# Fitting a nanobody to a Brucella helix-turn-helix protein

The binder studied here covers a surface of helices and loops on a helix-turn-helix domain protein from Brucella thiophenivorans. An acidic, polar stretch lies beside a patch of leucines and ring-shaped side chains. The binder is a 124-residue nanobody, numbered sequentially along its chain rather than by an antibody scheme.

Target sequence: MLILLTSCINGSKQSFGKNLAINPKMRHRILAYIDDNLTDPQLKPRSIQQHFNVSRSHLYRSFEPDGGVAKVIRDKRLRLAYRLLIETQGKQPSLKEITYHCGFPDASQFTKTFKKHYGITPKNARETRG

Starting binder: QVQLVESGGGLVQAGGSLRLSCAASRRSSVIKAMAWFRQAPGKEREFVAKIALSSGSATYGDSVKGRFTISRDNAEYLVYLQMDSLKPEDTAVYYCAADLAAGPRTEPKYFFYWGQGTQVTVSS

The two are predicted to dock like this:
């Protein structure tokens, strides 16, 4: 995979040869689909492959600079969760509600992933903002 | 939190029209779509219409296509349901709901915020 990154670095962003791994129009469509379905727990790299009829290798290369499409989904879900945690007026959603409605498989995975990304737990993020 | 408040319900004769409004309490960066559901006594909650707030793209339940129109006013944080050619079977409590993603998914479990509902009664 470093060879592909080197090729991208050495070439222009539009003249990566006839590289079918990155199609700007297809990448935009995949990102829009991710945003439209972000909170669906069924949204996974495989479901994207099936929806767009693209190979695993094609999808991997298309999002390699981002660290993979799974990371893109996870980071977007974490950002959504963070916004829900810091929105303050009225009744606050439970961590269980945030976990479920952001598409995470369970609260333990949510907490671990959130802390790895932000450096603090969801509970602490909520408490320090207020 | 975001609070959703429905208004505009009431009693109307068959063939008539009614316009429902749903107000979101304040601007929220997390709400991407708004929808209407309805529930008649003894029945499951039924999808009516959904609108993606950014694009204005709308999806309708089969039973209301061609008769109901969902629209939004982003400047006023309002979503409307214009209900025309009303029938007695449209009688229900109508609920406003918010989705944190803009896709065309319509099952109630995908909606994070819910209003308390407004009654619509269509008499023959």
């Amino acid at each position: 995979m470093l060879i592909l990154l080197t090729s991208c670095i050495n070439g222009s962003k539009q003249s990566f040869g006839k590289n079918l791994a990155i199609n700007p129009k297809m990448r935009h469509r995949i990102l829009a689909y991710i945003d439209d379905n972000l909170t669906d727990p069924q949204l996974k790299p495989r479901s994207i492959q099936q929806h767009f009829n693209v190979s695993r290798s094609h999808l991997y290369r298309s999002f390699e600079p981002d660290g993979g499409v799974a990371k893109v989904i996870r980071d977007k879900r974490l950002r959504l969760a963070y916004r829900l945690l810091i929105e303050t007026q009225g009744k606050q959603p439970s961590l269980k509600e945030i976990t479920y409605h952001c598409g995470f498989p369970d609260a333990s995975q949510f907490t671990k992933t959130f802390k790895k990304h932000y450096g603090i737990t969801p509970k602490n993020a909520r408490e320090t903002r207020g | 939190q975001v609070q959703l408040v429905e208004s505009g319900g009431g009693l109307v004769q068959a063939g008539g029209s009614l316009r429902l409004s749903c107000a979101a309490s304040r601007r929220s960066s997390v709400i991407k779509a708004m929808a209407w559901f309805r529930q008649a006594p003894g029945k499951e909650r039924e999808f009516v219409a959904k609108i993606a707030l950014s694009s204005g793209s709308a999806t309708y339940g089969d039973s209301v296509k061609g008769r109901f129109t969902i629209s939004r006013d982003n400047a006023e944080y309002l979503v409307y349901l214009q209900m025309d050619s009303l029938k007695p079977e449209d009688t229900a409590v109508y609920y406003c709901a918010a989705d944190l993603a803009a896709g065309p998914r319509t099952e109630p479990k995908y909606f994070f915020y819910w209003g308390q509902g407004t009654q619509v009664t269509v008499s023959s």

All structures and binding effects below are computed predictions, not experimental measurements. Each trial alters the parent sequence, meaning the best design so far, and is compared with it. Changes always refer to the binder.

## 1. S29D/F111M

S29 in CDR1 grazes the target's R83 and E87, and F111 in CDR3 grazes its H101. True or false: with S29D/F111M, the binder is predicted to bind less well?

False; predicted binding is about the same, and neither change is kept. D29 forms a salt bridge with R83, while M111 stays marginal. The binder's L100 also loses its packing against target L84, which may offset any gain.

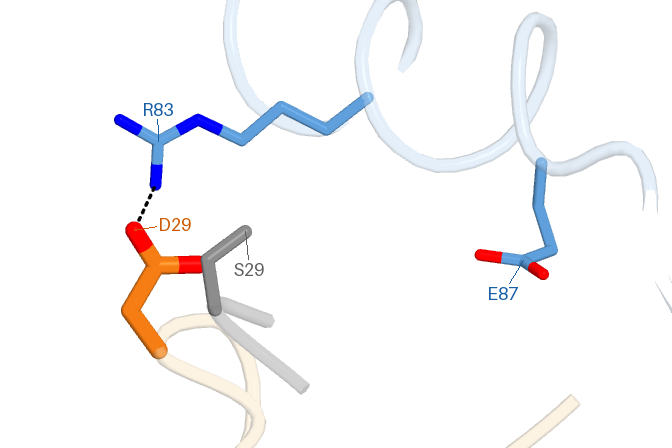
S29D near target R83 and E87, with the old side chain gray, the new one orange and target residues blue. Only one of the repeated predictions is pictured each time, with dashes for its possible hydrogen bonds; the text counts only contacts that most of the models share.

## 2. A101V

A101 in CDR3 lies lightly against the target's D35 to T39 stretch. If we make A101V, do we lose predicted affinity?

Yes, it falls, and the change is dropped. The model cannot place this variant reliably, so its contacts are unknown. A branched, nonpolar side chain may sit poorly against so polar a stretch.

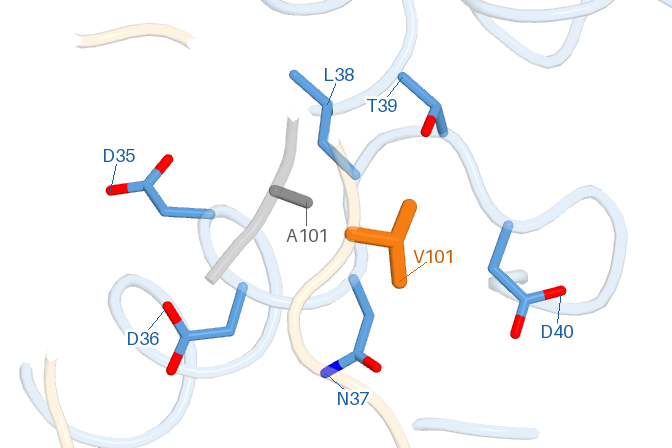
A101V beside target residues D35 to D40.

## 3. A101N

The same alanine offers only a methyl group to target D35 through T39. Does A101N help or hurt predicted binding?

It helps, and N101 joins the parent sequence. The new amide hydrogen-bonds to target T39, probably supplying a polar partner that alanine and valine cannot. Nearby, the binder's A102 settles against target D36, while its G103 gives up a backbone hydrogen bond to that residue.

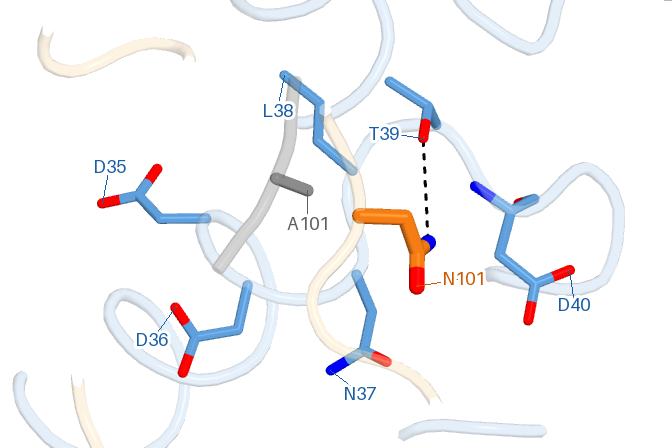
A101N beside target residues D35 to D40.

## 4. K109R/Y110R

In CDR3, K109 skims the target's Y100 and H101, while Y110 rests against Y100. How does K109R/Y110R alter the modelled interaction?

The interaction is enhanced, and both changes are carried forward. R109 packs against Y100 and hydrogen-bonds to it, whereas R110 makes only slight contact. The binder's N101 also gains packing and a hydrogen bond to the backbone of target N37. Arginine's flat, hydrogen-bonding tip plausibly suits a tyrosine, but this trial cannot divide the credit.

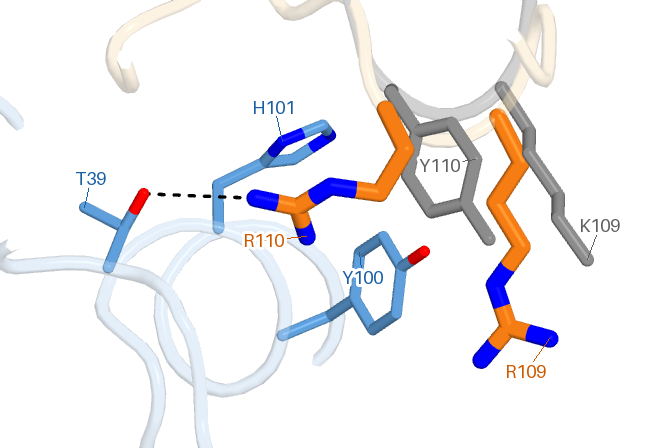
K109R/Y110R with target T39, Y100 and H101.

## 5. L100H

The binder's L100, in CDR3, brushes target T39, L80, L84 and H101. Is the L100H variant expected to bind worse?

Yes, worse, so leucine stays. The histidine packs against L80, L84 and H101 and hydrogen-bonds to the last. However, hydrogen bonds vanish elsewhere: binder S29 to target R83, N101 to N37, and R109 to Y100. Fitting the ring in may shift the binder enough to cost more than it gains.

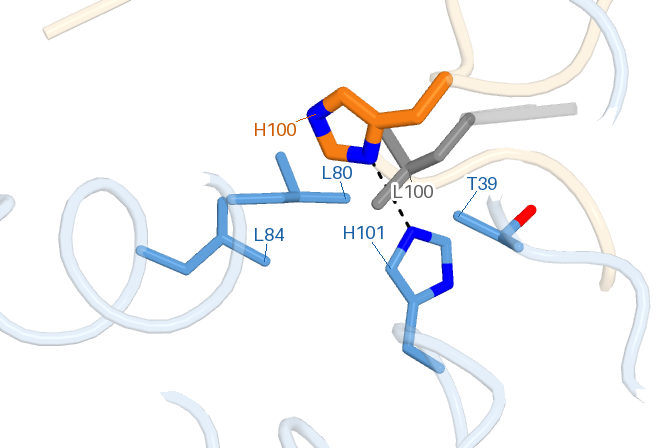
L100H among target T39, L80, L84 and H101.

## 6. N101R

The binder's N101 hydrogen-bonds to target T39 and the backbone of N37, and also packs against N37. Does the N101R variant retain less predicted affinity than the parent sequence?

Yes, much less, and it is discarded. No dependable pose emerges. Although acidic target residues are close, arginine is probably too long for the space where asparagine finds its partners.

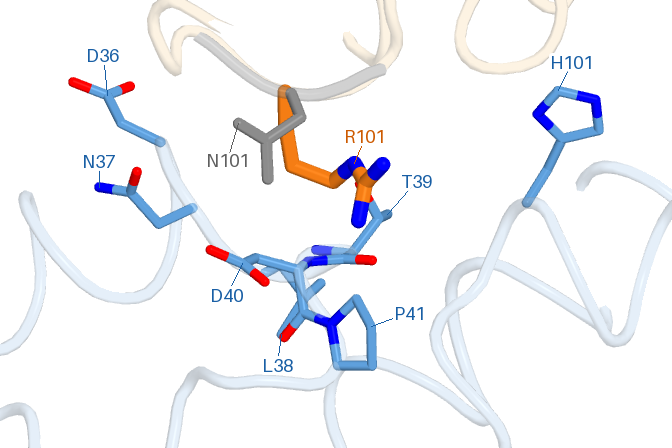
N101R laid onto the earlier design's pose, near target D36 to P41 and H101.

## 7. R105L

R105 in CDR3 now only grazes the target's D40 and P41. True or false: with R105L, the binder is predicted to bind less well?

False; it is predicted to bind about as well, and the parent sequence stands. L105 makes no lasting contact with the target, suggesting that this position contributes little. Elsewhere, the binder's R109 loses its hydrogen bond to target Y100, while its Q1 gains one to the backbone of target Q89.

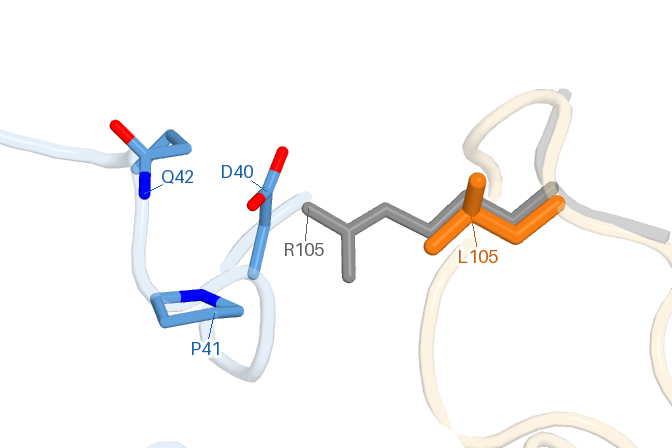
R105L near target D40, P41 and Q42.

## 8. R109Y

The binder's R109 both packs against and hydrogen-bonds to target Y100. If we make R109Y, do we lose predicted affinity?

Yes, it falls sharply, so arginine is retained. Y109 still packs against Y100, but the hydrogen bond is gone. That bond also disappears in trial 7 without an overall penalty, so arginine's reach or charge may matter as well.

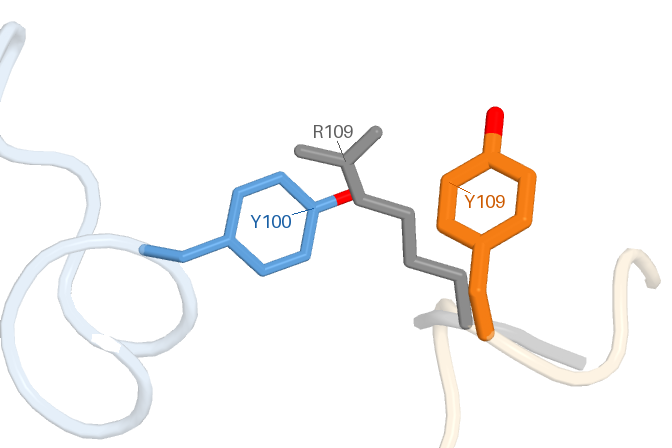
R109Y next to target Y100.

## 9. G103K

G103 in CDR3 has only faint contact with the target's D36 and N37. Does G103K help or hurt predicted binding?

It hurts badly and is rejected. K103 gains a hydrogen bond to N37 and a salt bridge with target D40. Its neighbours pay for this: N101 loses its hold on N37, and A102 loses its backbone hydrogen bond with D36. Glycine probably permits a loop shape that those contacts need.

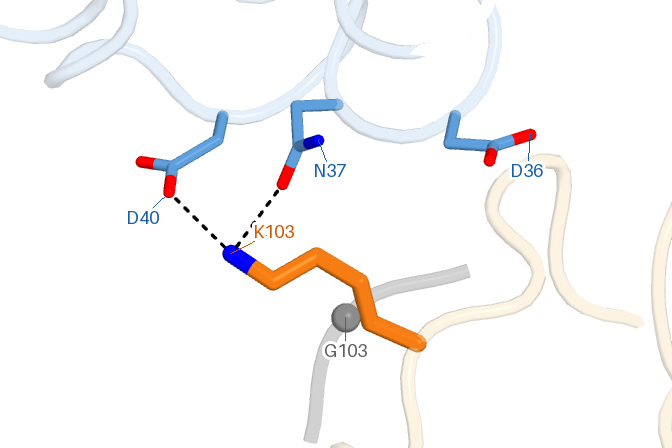
G103K with target D36, N37 and D40.

## 10. F112L/Y113H

Near the end of CDR3, F112 nestles against target L84, P93 and H101, and Y113 hydrogen-bonds to target E87. How does F112L/Y113H alter the modelled interaction?

The interaction is greatly diminished, and neither change is kept. L112 packs only against H101, and H113 has no stable contact. A new salt bridge from binder R26 to E87 does not compensate. Both smaller side chains seem to fall short of their partners, though their separate costs are unknown.

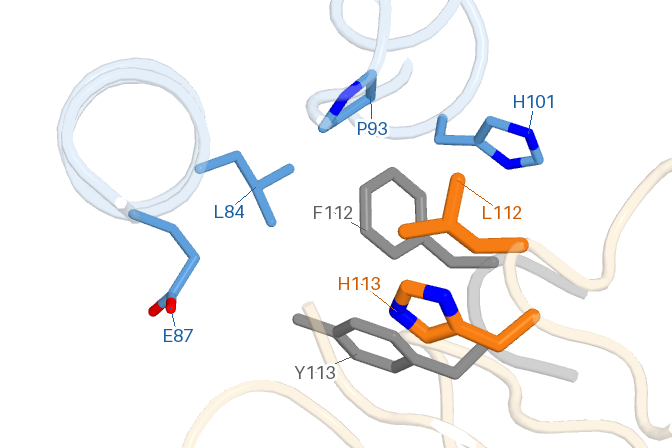
F112L/Y113H with target L84, E87, P93 and H101.

## 11. F112I

In the parent sequence, the ring of F112 spans target L84, P93 and H101. Is the F112I variant expected to bind worse?

Yes, worse, and it is set aside. I112 keeps P93 and H101 but no longer packs against L84. Hydrophobicity alone seems insufficient here; the patch probably calls for the breadth of an aromatic ring.

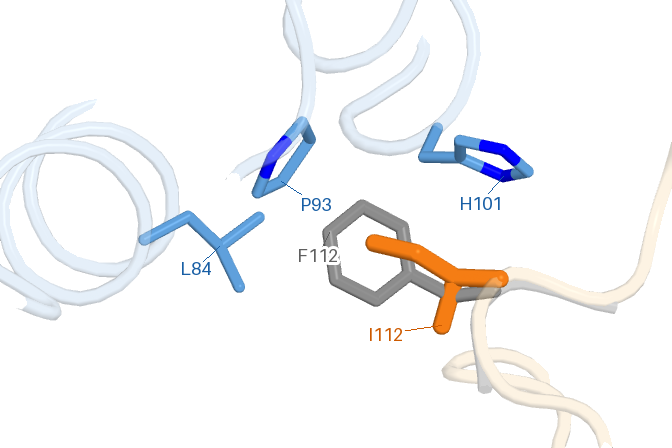
F112I against target L84, P93 and H101.

## 12. F112Y

The starting point is again F112, lying against target L84, P93 and H101. Does the F112Y variant retain less predicted affinity than the parent sequence?

No, it holds more, and Y112 is adopted. Tyrosine preserves the ring's contacts and extends to target I98. No new hydrogen bond appears, so the likely benefit is fuller coverage of the patch.

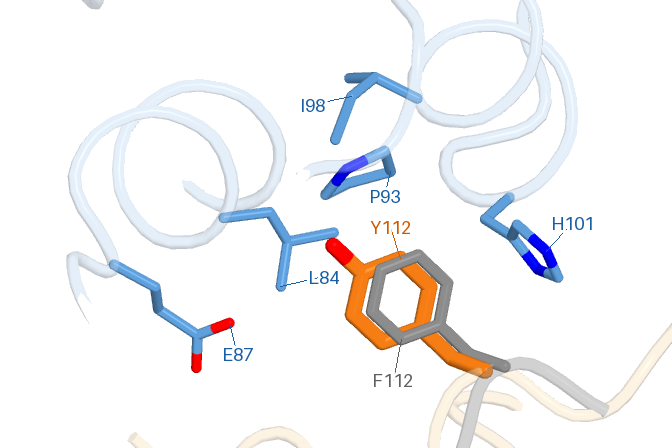
F112Y with target L84, E87, P93, I98 and H101.

## 13. N101A/R109E

The binder's N101 hydrogen-bonds to target N37 and T39, and its R109 to target Y100. True or false: with N101A/R109E, the binder is predicted to bind less well?

True, and the parent sequence is unchanged. A101 merely packs against T39, and E109 against Y100. The binder's G103 regains its backbone bond with target D36, but this apparently cannot replace the lost side-chain hydrogen bonds. Either change, or both, could be responsible.

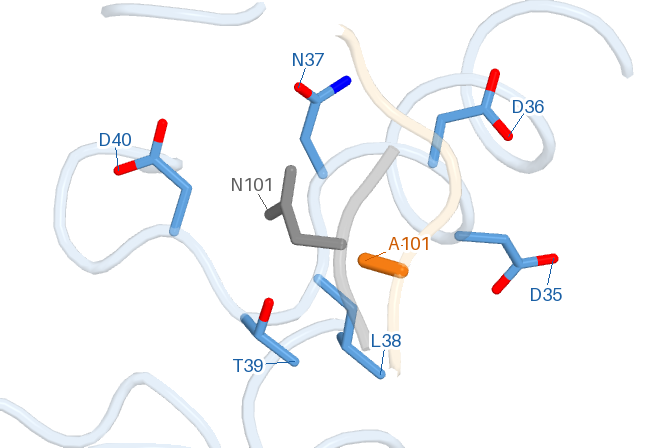
N101A beside target residues D35 to D40.

## 14. A102N/G103N

In CDR3, A102 packs against target D36 and shares a backbone hydrogen bond with it, while G103 skims D36 and N37. If we make A102N/G103N, do we lose predicted affinity?

Yes, by a large margin, and both changes are dropped. N102 keeps the backbone bond but loses the packing, and N103 only grazes target D40. These modest shifts do not fully explain so large a loss, though replacing the glycine may again strain the loop.

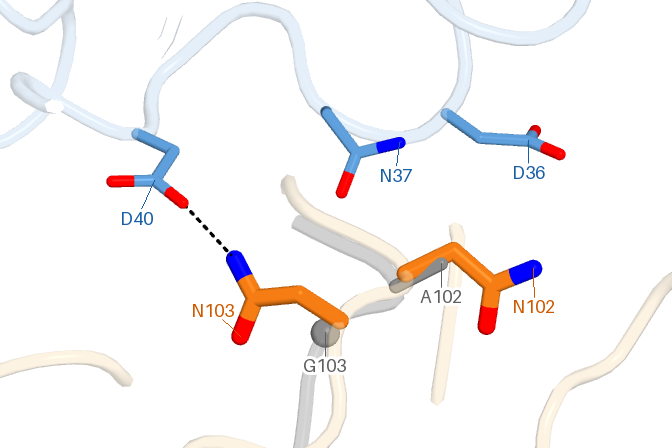
A102N/G103N with target D36, N37 and D40.

## 15. S29D/S54R

The binder's S29 now hydrogen-bonds to target R83, and S54 in CDR2 hardly reaches target D36. Does S29D/S54R help or hurt predicted binding?

It helps, and both changes enter the parent sequence. D29 forms a salt bridge with R83. R54 packs against target A32 and D36 and forms a salt bridge with D36. Each new charge meets its opposite. Since S29D brings no net gain in trial 1, R54 may matter more, but neither change is tested alone.

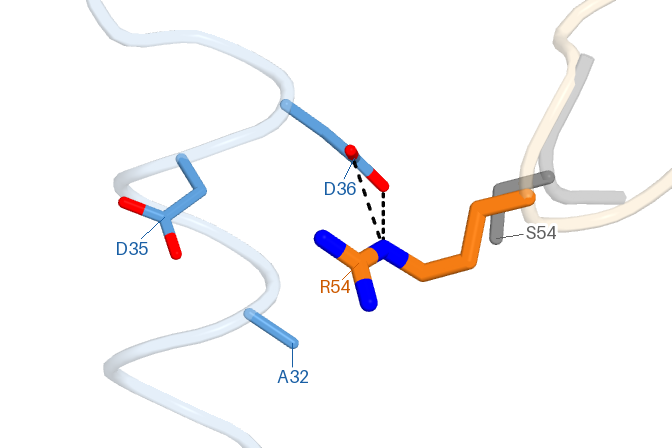
S54R near target A32, D35 and D36.

## 16. Y112S

The binder's Y112 lies against target L84, P93 and H101. How does Y112S alter the modelled interaction?

The interaction is severely diminished, so tyrosine remains. The model finds no convincing placement for this variant. Serine has a hydroxyl but no ring, and it probably leaves the patch uncovered, in line with the other non-aromatic residues tried here.

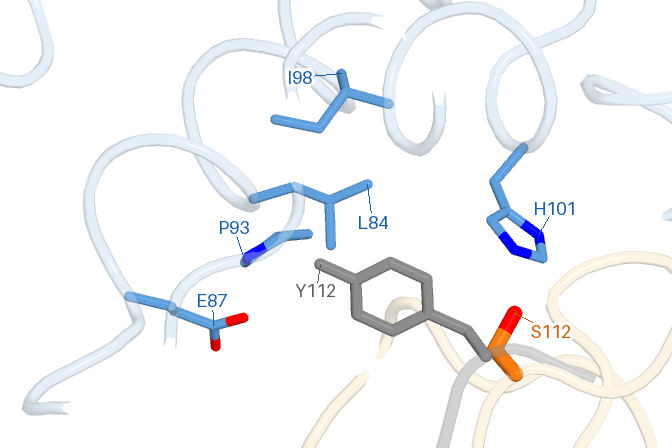
Y112S with target L84, E87, P93, I98 and H101.

## 17. A102F/G103R

The binder's A102 holds target D36 through packing and a backbone hydrogen bond, with G103 lightly touching D36 and N37. Is the A102F/G103R variant expected to bind worse?

Yes, far worse, and it is not kept. F102 packs against D36 but loses the backbone bond, while R103 packs against target D40 and forms a salt bridge with it. The binder's N101 lets go of N37, and R54 no longer packs against D36. As with G103K, reaching D40 seems to disturb more valuable contacts, though the bulky F102 may share the blame.

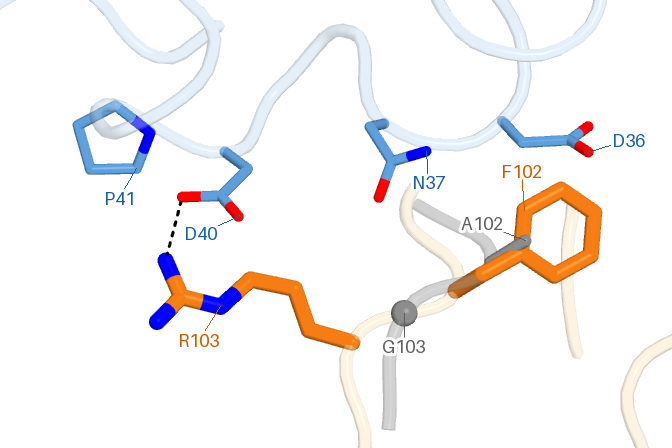
A102F/G103R with target D36, N37, D40 and P41.

## What this target wants from a binder

The best design comes from trial 15 and carries S29D/S54R/A101N/K109R/Y110R/F112Y. It is predicted to bind far better than the starting nanobody, with a confidently modelled interface.

Final binder: QVQLVESGGGLVQAGGSLRLSCAASRRSDVIKAMAWFRQAPGKEREFVAKIALRSGSATYGDSVKGRFTISRDNAEYLVYLQMDSLKPEDTAVYYCAADLNAGPRTEPRRFYYWGQGTQVTVSS

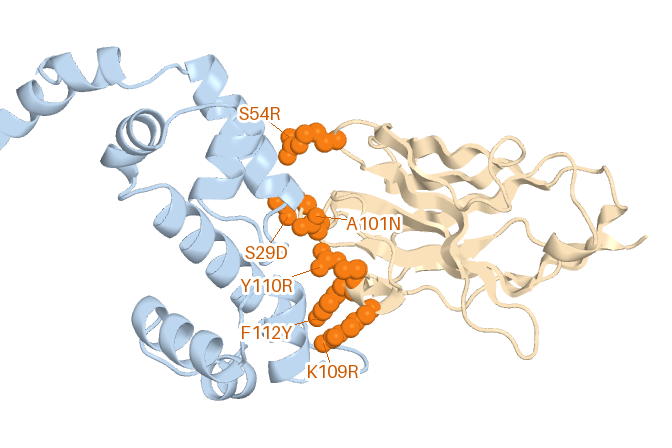
The whole final complex, with the target pale blue, the binder pale orange and side chains that differ from the start as orange spheres.

Along the target's D36 to T39 stretch, the predictions favor a compact CDR3 loop. Asparagine at binder position 101 hydrogen-bonds to T39 and the backbone of N37, alanine at 102 holds D36, and glycine at 103 probably lets the loop fit. Valine or arginine at 101 fares worse, as does every variant that replaces G103, even those that gain a salt bridge.

On the target's L84, P93 and H101 patch, the predictions favor an aromatic ring at binder position 112, with tyrosine the best of those tried. The binder's V30 and L100 cover target L80, and histidine at 100 is disfavored.

Around these contacts, the favored design sets binder D29 against target R83, R54 against D36, R109 against Y100, and Y113 against E87, with framework Q1 meeting Q89. Most of these are not tested singly, although swapping R109 for tyrosine is costly. Positions 105 and 111 appear more tolerant. Overall, the predictions favor complementary charges where they leave the CDR3 contacts intact, and disfavor smaller side chains at 112 or added bulk at 102 and 103.